The starting design is a 92-residue helical minibinder that rests against its target, an RNA polymerase sigma factor 70 region 4 type 2 domain-containing protein from Micromonosporaceae, mainly through helices 2 and 4.

Target sequence: MLDMPTRTATPTPAPPMELMLRSLPAPHRDVIIATYFGGRTTREAAELLGLAPATVTVRLYQAMHALSGMVATHRTDDAGLATAP

Starting design: SKEELLREYRELSRRLREVIREAGGSPSPEQRFEIQSLFFEIQGVASQLMRRVKRSDPELARYLKREFLRYAGLQFPRLREFFERFFERILA

A model of the two together, with the target as the first chain:
């Protein structure tokens, strides 16, 4: 049984970008890779992935929201976001 | 080509500003979707441009990165550091 306390204290950088991307569901990660890393428009990424262009846009937004949640959760934390309220 | 990517970047950026101005701070669902679509299309073109010009025109690459981070900070403020790491690797 794992019984490790959560680290606190010093502000730390966000998790490594690679770890964050690997933590996404594959459909979200695929659209980020096809667009940002591949330098493609949403239409081009849609063609590559076999998706409608609107689906790529929705998944990109969902992926960004998920990444934002990972940053908030991992940075317990921020000097400006104490555990109070 | 670089020239075509620059032209597309400028046209998409102009259209994004127009849609935001038309929305007047209260975008309809259709305008919100269009803004999101334009944001991601601009990001894709900007990323491709930065790769092409990072050695030949590093000033342009830095400008594109600053504009990208400014817009991303408005939409996803917690992801500023994530995008900085991403672009530092592309510009390295």
């Amino acid at each position: 049984m794992l019984d490790m306390p959560t680290r606190t204290a010093t502000p730390t950088p966000a998790p490594p970008m690679e770890l964050m991307l690997r933590s996404l569901p594959a459909p979200h990660r695929d659209v980020i890779i096809a667009t940002y890393f591949g330098g493609r428009t949403t239409r081009e990424a849609a063609e590559l992935l076999g998706l409608a262009p609107a689906t790529v846009t929705v998944r990109l937004y969902q992926a960004m929201h998920a990444l934002s949640g990972m940053v908030a959760t991992h940075r317990t934390d921020d000097a400006g976001l104490a555990t109070a309220p | 080509s670089k020239e075509e990517l620059l032209r597309e970047y400028r046209e998409l950026s102009r259209r994004l500003r127009e849609v935001i101005r038309e929305a007047g701070g209260s975008p309809s669902p259709e305008q919100r979707f269009e803004i999101q679509s334009l944001f991601f299309e601009i990001q894709g073109v900007a990323s491709q441009l930065m790769r092409r010009v990072k050695r030949s025109d590093p000033e342009l690459a830095r400008y594109l990165k600053r504009e990208f981070l400014r817009y991303a900070g408005l939409q996803f403020p917690r992801l500023r550091e994530f995008f900085e790491r991403f672009f530092e690797r592309i510009l390295a």

On binder helix 2, F40 lies against target Y36, L60, Y61 and M64, while E41, Q48 and R51 form hydrogen bonds along the target stretch from Y36 to T42. Binder loop residues F76 and L79 cover target M64, and F82, F83 and F86 of helix 4 extend the hydrophobic contact. All structures and effects on binding here are computed, not measured in experiments.

Each candidate is compared with the baseline, the best design up to that point.

## Candidate 1

What does S47N, on binder helix 2, do?

Result: Predicted affinity is much higher. Serine only grazes target Y36, whereas asparagine hydrogen-bonds to its backbone. The longer side chain probably bridges a gap that serine cannot, and the gain comes even though binder F40 loses contact with that tyrosine. S47N enters the baseline.

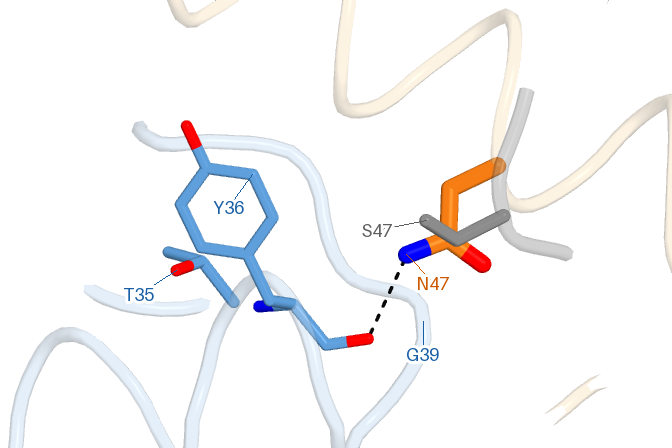
S47N near target T35, Y36 and G39, with the old side chain gray, the new one orange and target residues blue. Here and below, any dashes link polar atoms that lie close in one sampled model; the text follows the consensus of the predictions, so the two can differ.

## Candidate 2

How does R89F, on helix 4, fare?

Result: The score is essentially unchanged, and the baseline stays. A salt bridge with target E18 gives way to contact with target F37, so hydrophobic packing may offset the lost charge pair, or neither may matter much.

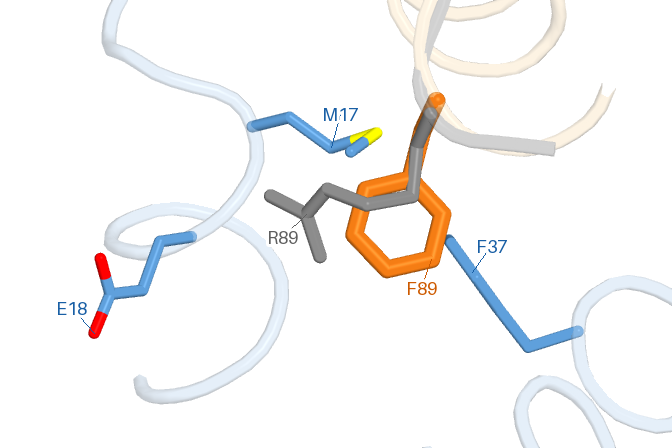
R89F with target M17, E18 and F37.

## Candidate 3

What follows from F76Q, in the loop between helices 3 and 4?

Result: Predicted affinity holds about level, and the mutation is not kept. Phenylalanine touches target Y61 and M64, while glutamine retains only M64; binder F40 also picks up target T57. An aromatic ring seems dispensable at this loop position.

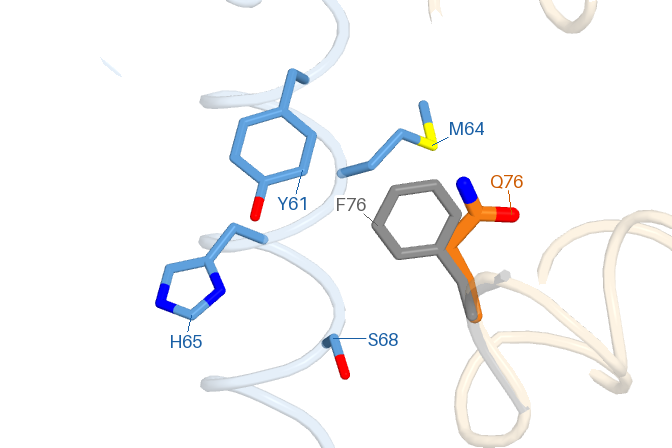
F76Q beside target Y61, M64, H65 and S68.

## Candidate 4

What happens with F39E and F40K together on helix 2?

Result: The candidate comes out far behind in the prediction and is dropped. In the baseline, binder F39 has no consistent target contact, while F40 sits against target L60, Y61 and M64. Burying a lysine charge there would plausibly be costly. However, the candidate cannot be placed reliably on the target, so its contacts are unknown, and F39E may contribute.

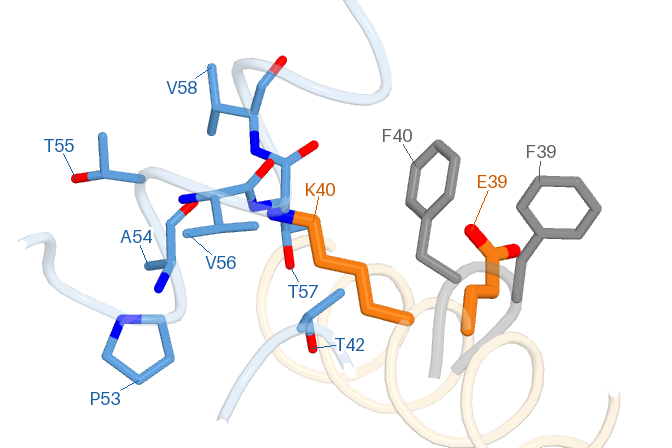
F39E and F40K overlaid on the baseline's pose, near target T42, A54, T57 and V58.

## Candidate 5

How do Q36Y on helix 2 and R78E in the loop compare with the baseline?

Result: The modelled interface improves, and both mutations are carried forward. Binder Y36 lies against target Y61, as the glutamine did, but offers a broad ring. Binder position 78 shifts from target V71 and A72 to S68 and V71, and binder E41 gains contact with target R43. Either aromatic packing or the charge reversal near target R75 could help; their effects cannot be separated.

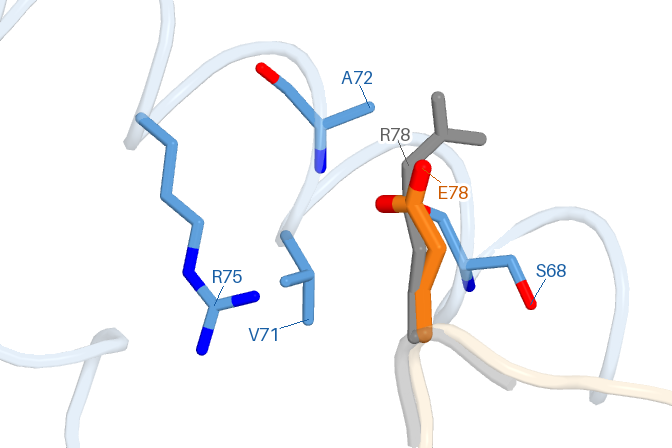
R78E with target S68, V71, A72 and R75.

## Candidate 6

What is the effect of Y36E with R51F, both on binder helix 2?

Result: The modelled interaction gets much weaker, so neither is kept. Binder E36 still touches target Y61. F51 rests on target F37 and G39 but cannot make arginine's hydrogen bonds to the backbone of target Y36 and F37. Binder E41 also loses its hydrogen bonds to target T42. These polar losses are a likely cause, though either mutation could be responsible.

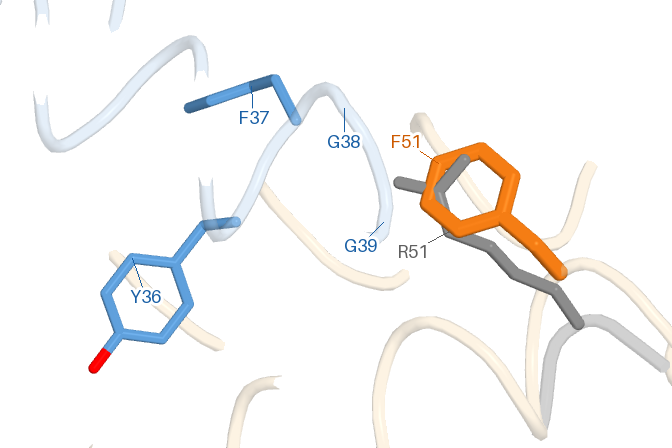
R51F beside target Y36, F37, G38 and G39.

## Candidate 7

What if R51F is paired with E41Q on the same helix?

Result: This pair is far inferior by the score and is discarded. Binder E41 hydrogen-bonds to target T42 and the R43 backbone and forms a salt bridge with R43, whereas neutral glutamine merely brushes T42. F51 keeps contact with target G39 but again lacks the backbone bonds. Two polar anchors disappear together, so each one's share is uncertain.

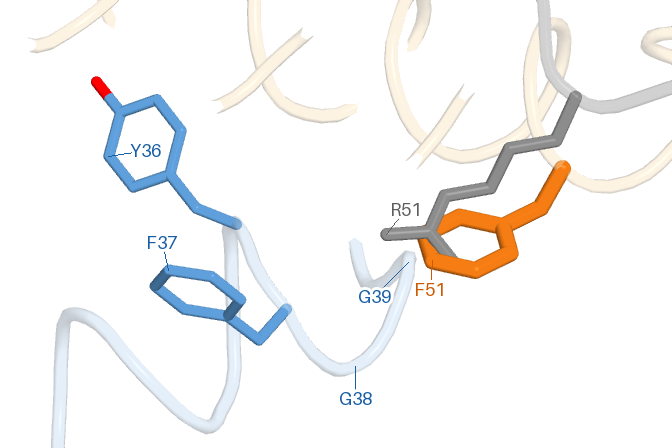
R51F and the target stretch from Y36 to G39.

## Candidate 8

Where do F68W on helix 3 and R85Q on helix 4 leave the design?

Result: It comes out ahead in the prediction and becomes the baseline. Binder R85 hardly reaches target M17, but Q85 settles against P16 and M17 and hydrogen-bonds to the M17 backbone. W68 keeps the contact with target Y36, using a larger ring. Elsewhere, binder R89 gains target F37 and binder E41 stops packing against target R43. The new hydrogen bond is an appealing explanation, but tryptophan may also contribute.

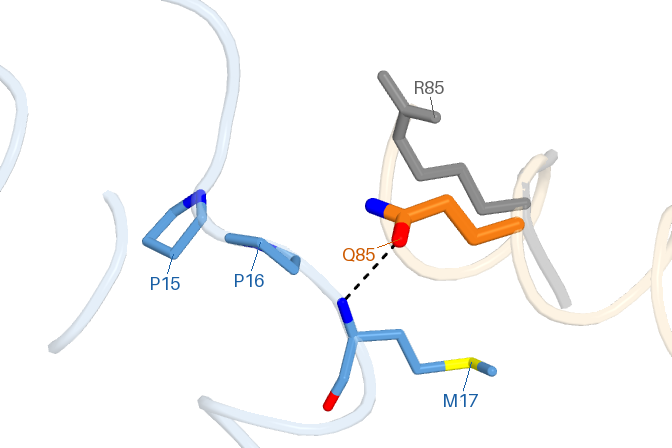
R85Q with target P15, P16 and M17.

## Candidate 9

What do Y36V on binder helix 2 and R89L on helix 4 change?

Result: Predicted affinity barely moves, and the baseline stands. Valine still meets target Y61, and leucine retains target F37 while giving up the E18 salt bridge. Binder E41 loses target T41 and its bond to the T42 backbone. Apparently neither the tyrosine ring nor this salt bridge is essential.

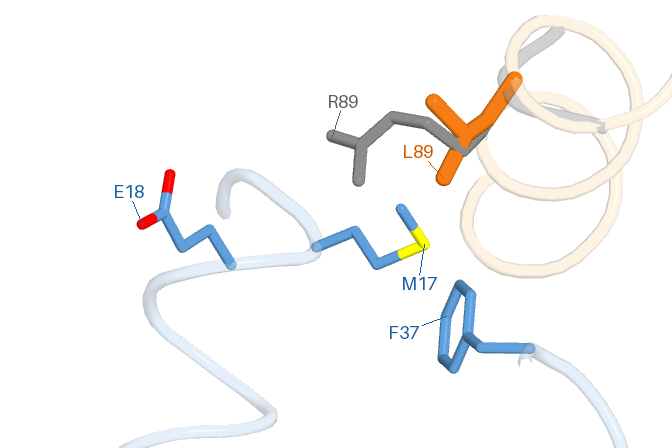
R89L near target M17, E18 and F37.

## Candidate 10

How does the design respond to E78A in the loop?

Result: The two designs are about even by the score, so E78 stays. Alanine touches target S68 and V71 just as glutamate does, suggesting that this position needs neither length nor negative charge.

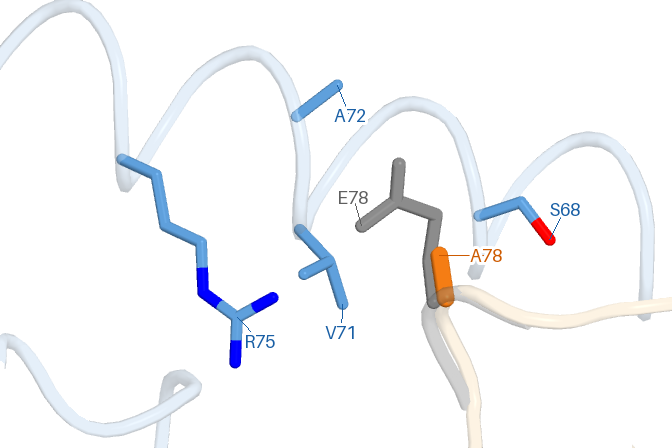
E78A beside target S68, V71, A72 and R75.

## Candidate 11

What comes of F40L on helix 2 with E78R in the loop?

Result: The modelled interface deteriorates sharply, and both are rejected. Leucine keeps target L60 and Y61 but trades M64 for T57, while binder F33 slips from target A54 to V58. R78 returns to target V71 and A72. Leucine may fill the hydrophobic patch less fully than phenylalanine, although restoring a positive charge near target R75 could also hurt.

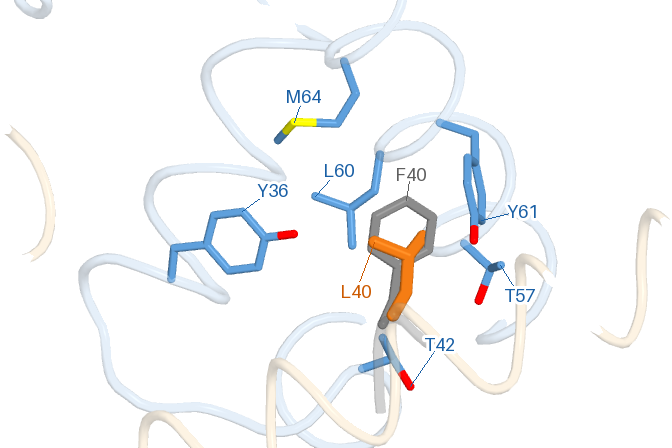
F40L among target T57, L60, Y61 and M64.

## Candidate 12

How do L79V in the loop and E81W on helix 4 perform?

Result: Predicted affinity is lower, leaving the baseline in place. The smaller valine preserves leucine's contacts with target M64, L67 and S68. Tryptophan touches target A14 and V71 but forfeits glutamate's P13 contact, A14 backbone hydrogen bond and R75 salt bridge. Those losses are the more visible explanation, though looser packing by valine remains possible.

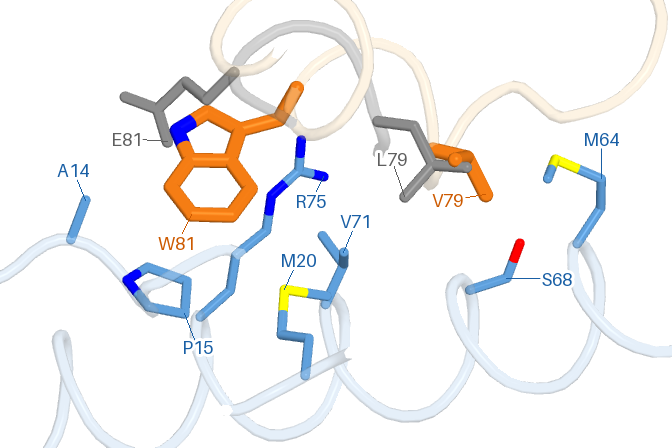
L79V and E81W with target A14, M64, S68, V71 and R75.

## Candidate 13

What happens when helix 4 carries F86A and I90R?

Result: The candidate falls far behind in the prediction and is set aside. Binder F86 covers target Y36 and F37, while alanine reaches only F37. Where I90 scarcely met target Y36, R90 bonds to its backbone and touches F37 and G39, but binder N47 loses its own bond to that backbone. The missing ring, competition from arginine, or both could account for the drop.

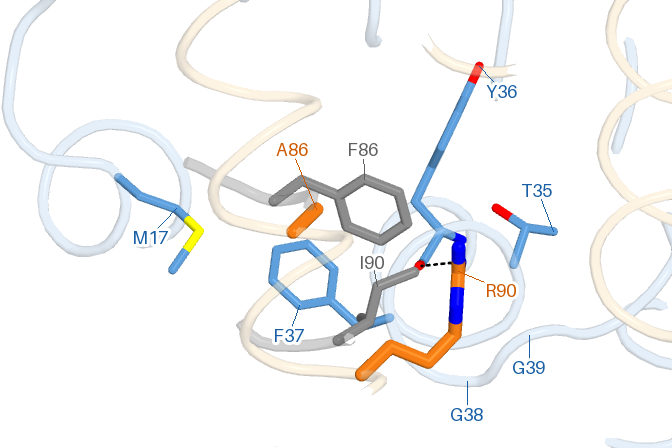
F86A and I90R near target Y36, F37 and G39.

## Candidate 14

What does R51W do alone on helix 2?

Result: The modelled interaction becomes far weaker, so R51 is retained. Tryptophan still touches target G39 but loses the hydrogen bonds to the backbone of target Y36 and F37. Binder E41 and R89 also shed contacts, and a new bond from binder N47 to the target T35 backbone does not compensate. This single mutation isolates position 51, where arginine's reach and hydrogen-bond donors seem better suited than a bulky ring.

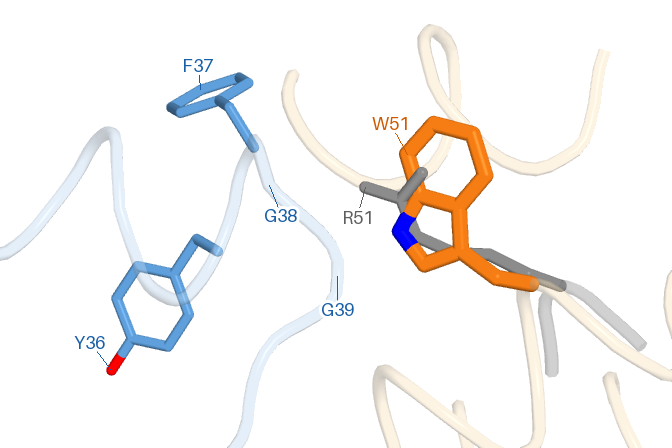
R51W with target Y36, F37, G38 and G39.

## Candidate 15

How does the combination of Y36H and E41D on binder helix 2 fare?

Result: Predicted affinity is much lower, and neither is adopted. The mutated residues' contacts do not explain it: histidine still meets target Y61, and aspartate keeps the hydrogen bonds to target T42. Elsewhere, binder F40 leaves target Y61 and M64 for Y36 and T57, and binder R51 loses its bond to target Y36. The shorter aspartate may pull the helix out of position, though histidine could play a part.

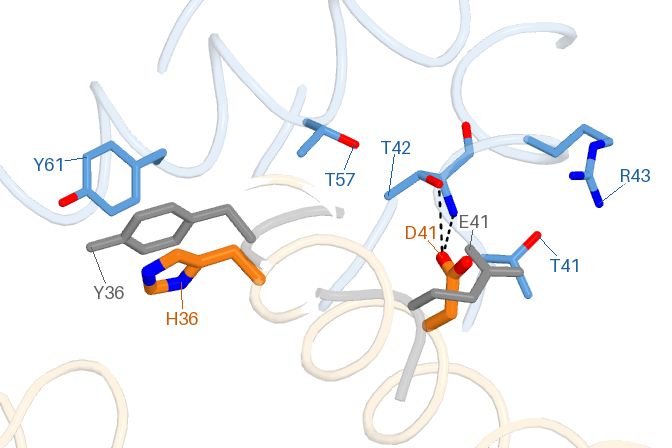
Y36H and E41D with target T41, T42, R43 and Y61.

## Candidate 16

What is the outcome of N47H on helix 2 with F83T on helix 4?

Result: By the score, the candidate is greatly inferior, and the baseline holds. Histidine keeps the backbone bond to target Y36 and adds contacts with F37 and G39, while threonine loses phenylalanine's contact with target Y36. Binder Q43 and R51 lose their hydrogen bonds to this segment. Crowding by histidine or a gap left by the missing ring might disturb the network.

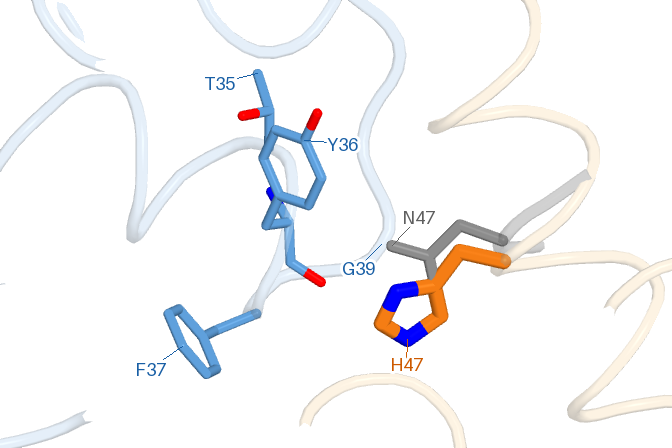
N47H beside target T35, Y36, F37 and G39.

## The final design

Candidate 8 is the best overall. It carries Q36Y, S47N, F68W, R78E and R85Q, with a confidently modelled interface and much higher predicted affinity than the starting design.

Final sequence: SKEELLREYRELSRRLREVIREAGGSPSPEQRFEIYSLFFEIQGVANQLMRRVKRSDPELARYLKREWLRYAGLQFPELREFFEQFFERILA

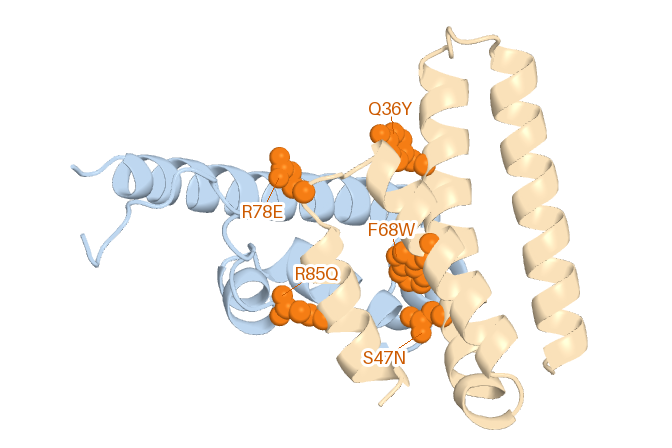
The final complex, with the target pale blue, the binder pale orange and side chains that differ from the start as orange spheres.

## What this target wants

The predictions favor polar side chains that reach the target's backbone around Y36 and F37. The clearest evidence supports asparagine at binder position 47 and arginine at 51, each tested by a single mutation. Paired mutations suggest, less firmly, glutamate at 41 for target T42, glutamate at 81 for target A14 and R75, and glutamine at 85 for target M17.

They also favor large hydrophobic side chains beside those bonds: binder F40 against target L60, Y61 and M64, and binder W68, F83 and F86 around target Y36. Binder L79 and F82 extend this surface, though none of these residues is tested alone and F82 is never varied. Binder positions 76, 78 and 89 are more forgiving, and 36 appears to accept valine.

The changes to avoid, according to the predictions, are aromatic rings at binder position 51 and, more tentatively, a charged or smaller residue at 40, small residues at 83 or 86, and a shortened or neutralized glutamate at 41.